Minibinder design against a DUF1579 domain-containing protein

The target is a DUF1579 domain-containing protein from Pseudomonadota.

Target sequence: MRAFVLALALASCAAPAPVDPMAPLQPLLGCWRGTFEGQPNIYDERCFERLGAHVVDVHTVQPTTYSGETTYHWDEAQHEIVWAYAASDGGRSNGVMTPEAGRLLFPPHAYRGADGSEQRLRSVWTIEGERFSTVSERFENGAWVALMRIDYERASESE

Starting binder: LEGRKPLLVVHIDNYTISIYRLESGDYAVKIEHDVEGEIFTFYAVIEAESKEPLLPIELFRVAYEAVGIVEENREEIEEEVERRR

Backbone model:
């Protein structure tokens, strides 16, 4: 009796972590001013800061009291950049971020509102030098529907 | 509106605008004008564009409209303040 055993490659070893897992966020470090499509009097002020192995991004929507904070870190087990968002109103979200040439992808994730509601969102960020944009969509009735576009420019080094 | 936590607050000049969700799904807007420590309060209603669960971006639209209400009525508000003072 001949047993044909294909040697199953037991590639249980995780791929090595990148030298700098936060490198995809490097172009975003510093402060930005964003304009919302269709809402010229509302501005997003957003700053990304490197904190050791993590990146933290804090934003405020002027002239409102709304703010939010996102923490980005490398997840060794998933081999992914993971993020968690907390808003001043109690809203929360979390997910993974997938870097791509000139873009950062935010695959479908839950947004849990302060009111206990839950919605499914996705986003793509496009980075072009001293500018980047965010495009977000919401899942409604079996389809992805445009929700928001924000266009950011670097804030001057006025501080 | 009394005692309720607003969904969003907007500060412009000496005005404070507080936004609340009504049972109808529309928004109540409380406009407080501070003149040398005396608060003058005005109310408006803004219709919701959707009955979907709320995201912050809808509140930013409502904030934009609420600012517009203040701007459109500045002169009338100032005249009322002057009459009372």
């Amino acid at each position: 009796m001949r047993a044909f055993v294909l040697a199953l490659a037991l590639a249980s070893c995780a791929a090595p972590a990148p030298v700098d897992p936060m490198a995809p966020l490097q172009p975003l470090l510093g402060c930005w001013r964003g304009t919302f499509e269709g809402q010229p009097n509302i501005y997003d002020e957003r700053c990304f800061e490197r904190l050791g192995a993590h990146v933290v991004d804090v934003h405020t929507v002027q002239p409102t009291t709304y703010s939010g904070e996102t923490t980005y870190h490398w997840d060794e087990a998933q081999h992914e950049i993971v993020w968690a968002y907390a808003a001043s109103d109690g809203g929360r979200s979390n997910g993974v971020m997938t870097p791509e040439a000139g873009r950062l992808l935010f695959p479908p994730h839950a947004y849990r509102g302060a009111d206990g509601s839950e919605q499914r969102l996705r986003s793509v960020w496009t980075i072009e030098g001293e500018r980047f944009s965010t495009v977000s969509e919401r899942f409604e009735n079996g389809a992805w529907v445009a929700l928001m576009r924000i266009d950011y420019e670097r804030a001057s080094e006025s501080e | 509106l009394e005692g309720r936590k607003p969904l969003l607050v907007v500060h412009i000049d000496n005005y404070t605008i507080s936004i609340y969700r009504l049972e109808s799904g529309d928004y109540a807007v409380k406009i407080e004008h501070d003149v040398e420590g005396e608060i003058f309060t005005f109310y408006a209603v803004i219709e919701a564009e959707s009955k979907e669960p709320l995201l912050p971006i809808e509140l930013f639209r409502v904030a934009y409209e609420a600012v517009g209400i203040v701007e459109e009525n500045r002169e009338e508000i100032e005249e009322e303040v002057e009459r009372r003072r």

All structures and effects on binding here are computed, and none is measured.

1. Once L55→D is introduced into the binder, the predicted interaction weakens sharply. In the parent (the best design so far), this loop leucine rests against target Y111, Q119, R138 and L147. The variant cannot be placed reliably, possibly because this parent depends on nonpolar packing that aspartate cannot supply.

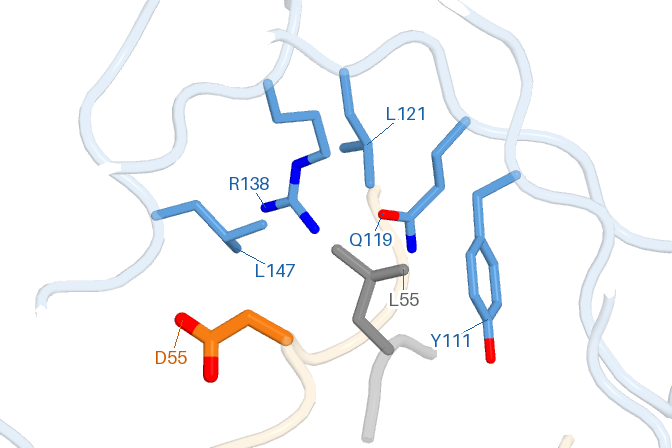
L55→D, with the old side chain in gray, the new one in orange, and target Y111, Q119, R138 and L147 in blue. Throughout, dashed lines are the polar contacts of just the one model drawn; the text follows the consensus of the predictions, so the two can differ.

2. With L8→F, L55→K, I57→V and F60→L applied, predicted binding is greatly reduced. Besides L55, the swaps disturb L8 in the first strand, which touches target T64 and Y66, and two helix residues: I57, on target F36, L147 and M148, and F60, on target F36, V61 and Y66. No dependable pose emerges, and no single swap can be blamed.

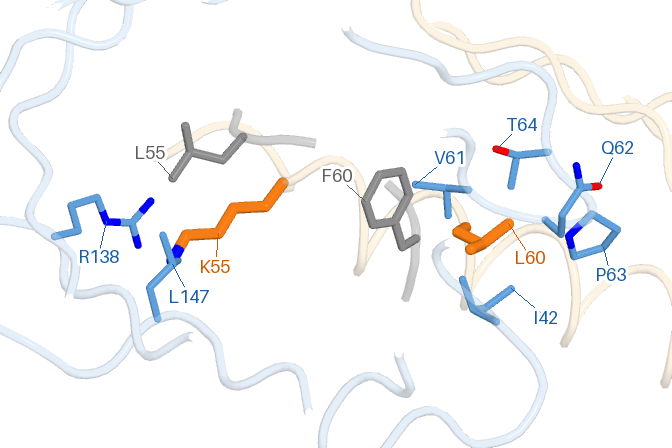
L55→K and F60→L, overlaid on the parent's pose, with target I42, V61, R138 and L147.

3. For the variant with L55→I, P56→H, I57→A and F60→L, we'd expect weaker binding than the parent's. The parent's P56, in the helix, lies against target Y66 and Y111, so all four swaps reshape a largely hydrophobic surface. Its fit may suffer, but the new contacts are uncertain.

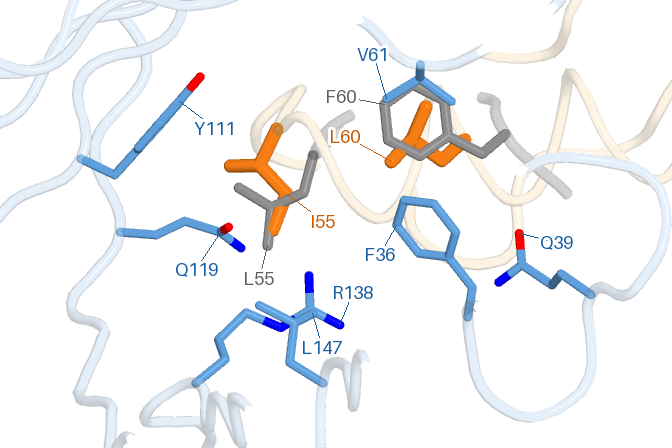
L55→I and F60→L with target F36, V61, Y111 and L147.

4. The swaps are L8→M and F60→Y, and the predicted verdict is a loss. Both original residues touch target Y66. Methionine adds flexibility and tyrosine brings a hydroxyl toward nonpolar target F36 and V61. Either could be costly, though there is no trustworthy pose to check.

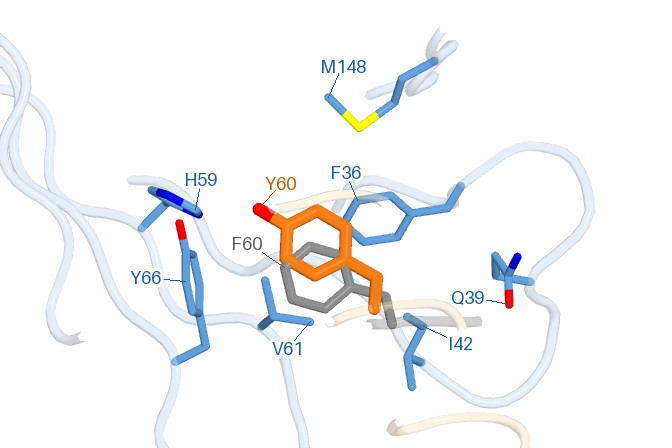
F60→Y with target F36, I42, V61 and Y66.

5. Against the parent, I57→F is predicted to make a better binder. Phenylalanine meets the same target residues, F36, L147 and M148, and its ring may cover them more fully. A like-charge approach between binder E52 and target E140 also disappears. This variant becomes the parent.

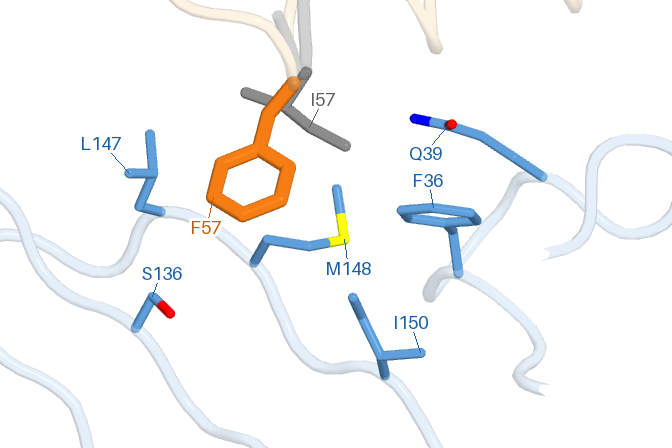
I57→F with target F36, L147 and M148.

6. Once L8→N, V9→T, P53→D and Y64→M are introduced, the modelled interaction weakens. Binder N8 hydrogen-bonds to target T64 and Y66, T9 keeps the backbone pairing with target T65, and D53 forms a salt bridge with target R138. However, M64 in the helix loses the tyrosine's contacts with target Q39 and P40, and binder H11 loses its backbone bond to target P63. The new polar contacts apparently fail to cover the losses.

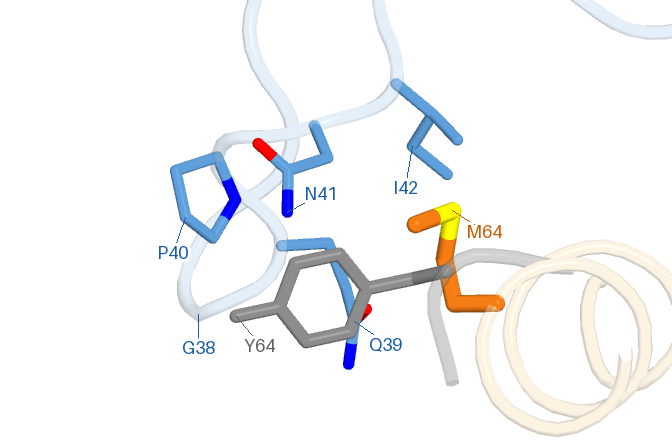
Y64→M with target Q39, P40, N41 and I42.

7. With L22→E and F57→A applied, predicted binding is enhanced. Binder position 22, in the second strand, has no lasting target contact before or after. A57 gives up target F36 but keeps L147 and M148, while binder L54 gains packing and a backbone hydrogen bond with target D115. A smaller residue may let the neighbouring loop settle differently, but neither swap is tested alone. Both carry forward.

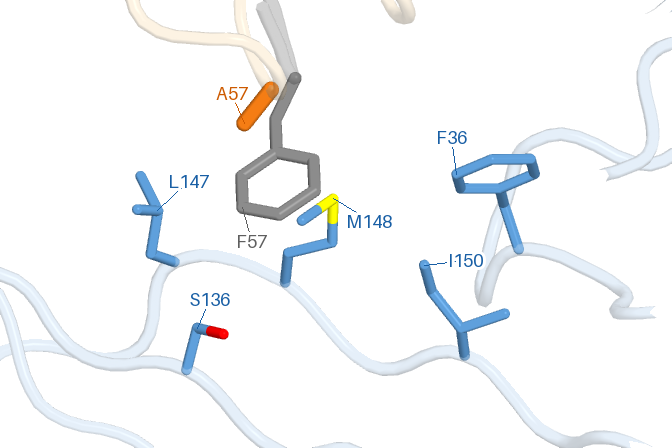
F57→A with target F36, L147 and M148.

8. For the variant with L55→D and Y64→S, we'd expect binding on par with the parent's. D55 trades most of leucine's packing for a salt bridge with target R138, and S64 leaves target P40 but hydrogen-bonds with N41. The aspartate that costs so much in variant 1 is tolerated here, suggesting that its effect depends on the surrounding binder residues. The parent stays.

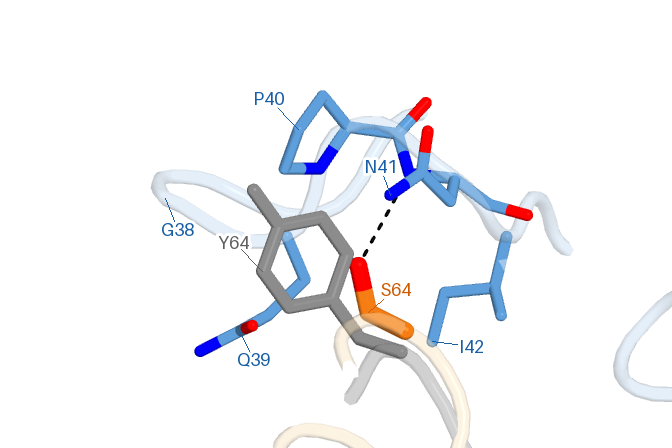
Y64→S with target Q39, P40, N41 and I42.

9. Y64→S is tried alone, and the predicted verdict is neutral. Serine again touches target Q39 and I42 and bonds with N41, which may offset the missing ring. Comparison with variant 8 implies that L55→D is also roughly neutral in this setting. The swap is not kept.

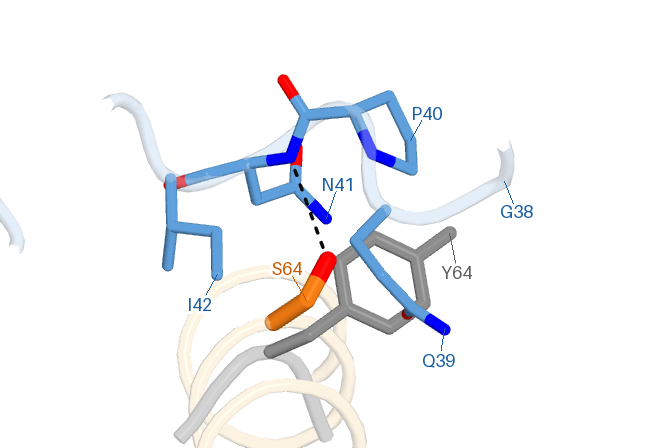
Y64→S beside the target stretch from G38 to I42.

10. Against the parent, E52→D, L59→Q, F60→M and Y64→N are predicted to leave binding about the same. D52 forms a salt bridge with target R138, Q59 hydrogen-bonds to target D89, and N64 to target Q39 and N41. M60 still covers target F36, V61 and Y66. Binder L55 loses target Y111 and binder L54 its bond to target D115, perhaps cancelling the gains. The parent stays.

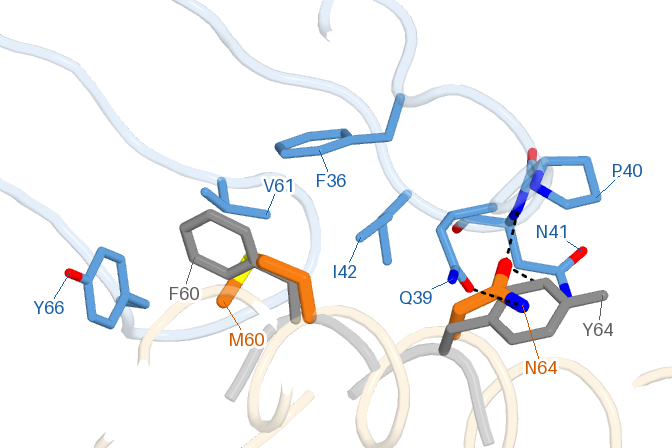
F60→M and Y64→N with target F36, Q39, N41, V61 and Y66.

11. Once V9→T, R21→N, L54→Y and E71→Q are introduced, the predicted interaction weakens greatly. T9 preserves the strand pairing, and binder positions 21 and 71 at most graze the target. Y54 gains a hydrogen bond to target D89 but loses the backbone bond to D115, and packing on target Y66, L121 and M148 thins. These modest shifts do not readily explain so large a loss.

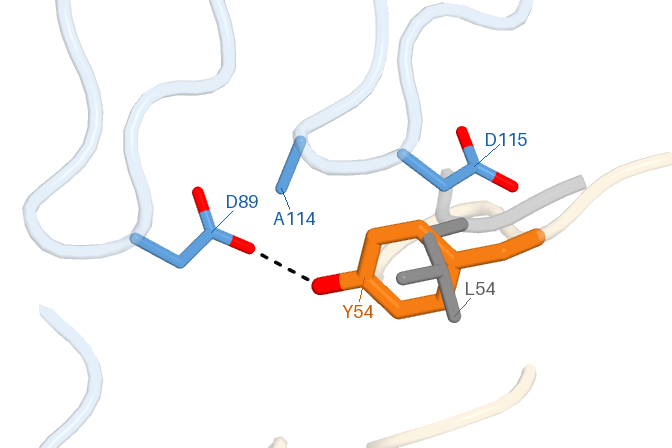
L54→Y with target D89, A114 and D115.

12. With L54→T, L55→N, L59→Y and F60→L applied, computed binding is much reduced. In the parent, L54 holds target D115, L59 touches target Y66 and D89, and L55 and F60 both pack broadly. Disturbing them together may remove too much nonpolar contact, though the variant's position is unresolved.

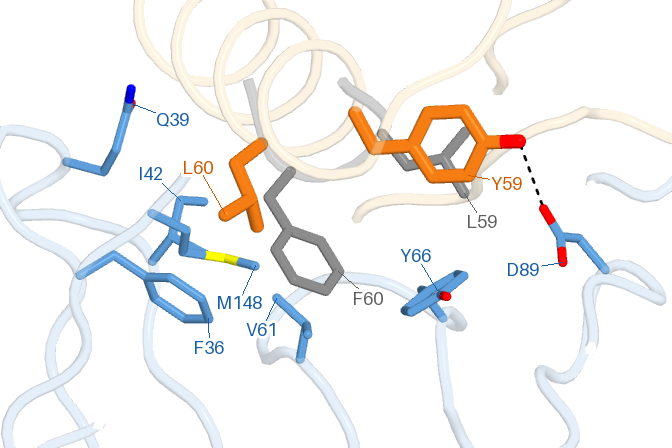
F60→L and L59→Y with target F36, V61, Y66 and D89.

13. For the variant with H11→R and L54→P, we'd expect weaker binding than the parent's. R11 keeps the backbone bond to target P63, whereas P54 lets go of target D115. Proline lacks a backbone NH and restricts the loop, a plausible cause, although the arginine may contribute.

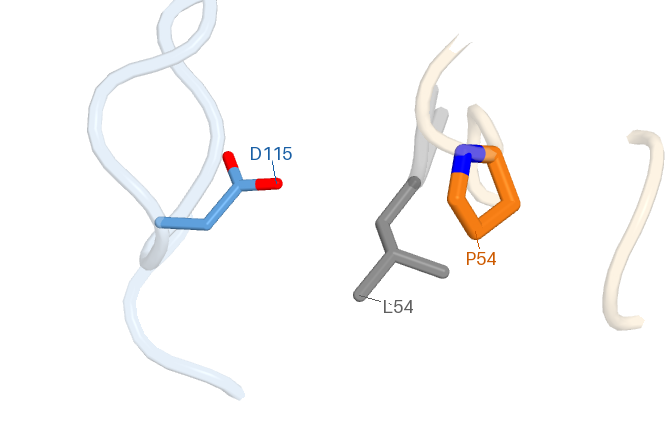
L54→P with target D115.

14. The swaps are P53→A and E71→V, and the predicted verdict is a loss. A53 still touches target Q119, and binder position 71 stays off the interface. The backbone bond from binder L54 moves from target D115 to S117, while binder R21 gains a salt bridge with target D115. The contacts offer no clear explanation.

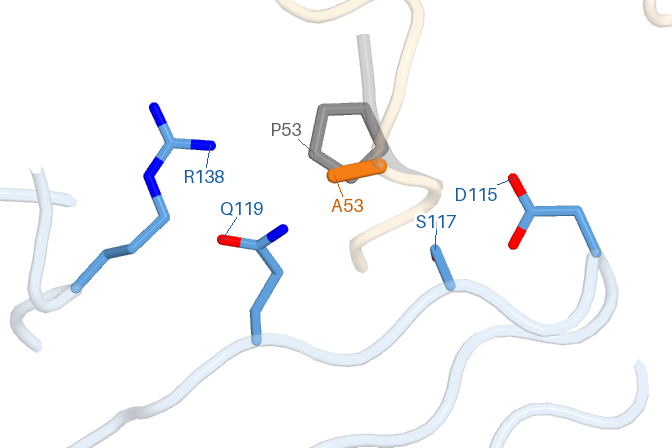
P53→A with target D115, S117 and Q119.

15. Against the parent, E52→R, P53→T, L59→F and F60→N are predicted to make a far poorer binder. No reliable pose is found. Judging from the parent, N60 would put a polar amide against target F36, V61, Y66 and M148, and R52 a positive charge near target R138. Either may be unfavorable.

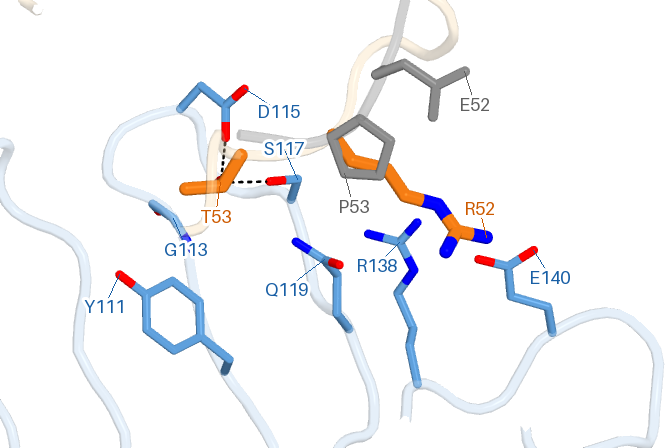
P53→T and E52→R with target D115, Q119, R138 and E140.

16. Once I12→K, G25→A, L55→D and Y64→S are introduced, the predicted interaction strengthens. As in variant 8, D55 pairs with target R138 and S64 bonds with target N41. Those two swaps are neutral there, so the gain seems to need K12, A25 or both. The contacts do not show why: K12 touches target P63 as isoleucine does, and A25, in the third strand, has no stable target contact. All four swaps are kept.

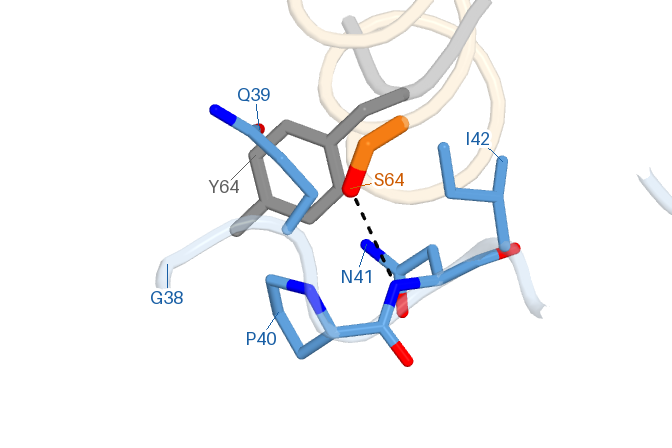
Y64→S with target G38, Q39, P40, N41 and I42.

Variant 16 is the best design overall and is predicted to bind far better than the start. It carries I12→K, L22→E, G25→A, L55→D, I57→A and Y64→S.

Final binder: LEGRKPLLVVHKDNYTISIYREESADYAVKIEHDVEGEIFTFYAVIEAESKEPLDPAELFRVASEAVGIVEENREEIEEEVERRR

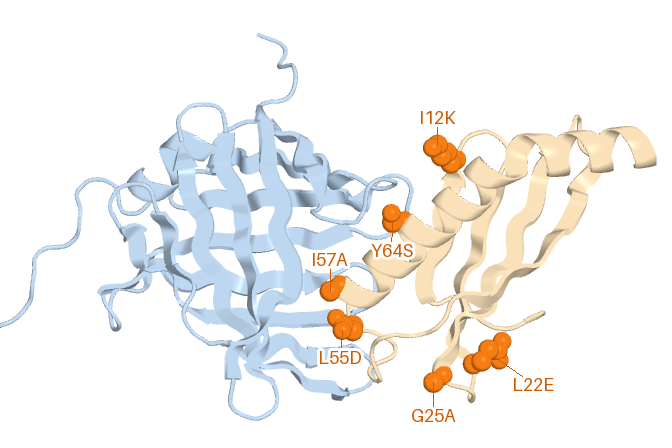
The whole final complex, with the target in pale blue, the binder in pale orange and side chains that differ from the start as orange spheres.

The predictions favor a binder strand, residues 8 to 12, lying along target P63 to Y66, with backbone bonds from binder positions 9 and 11. They also favor a sizeable nonpolar side chain at binder position 60, against target F36, I42, V61, Y66 and M148. Phenylalanine serves and methionine appears tolerated. Leucine, tyrosine and asparagine occur there only in poorer variants, though always with other swaps.

Other binder positions allow more choice. Position 57 takes phenylalanine or alanine against target L147, and position 64 takes tyrosine or a small polar residue that bonds with target N41. Position 55 can pack as leucine or pair with target R138 as aspartate, but aspartate is tolerated only in designs that also carry E22, A57 and S64. The predictions favor keeping binder L8, P53 and L54, since every variant replacing them fares worse, although none isolates the effect. They also favor caution about trading packing or strand pairing for extra polar contacts, which do not by themselves ensure stronger computed binding.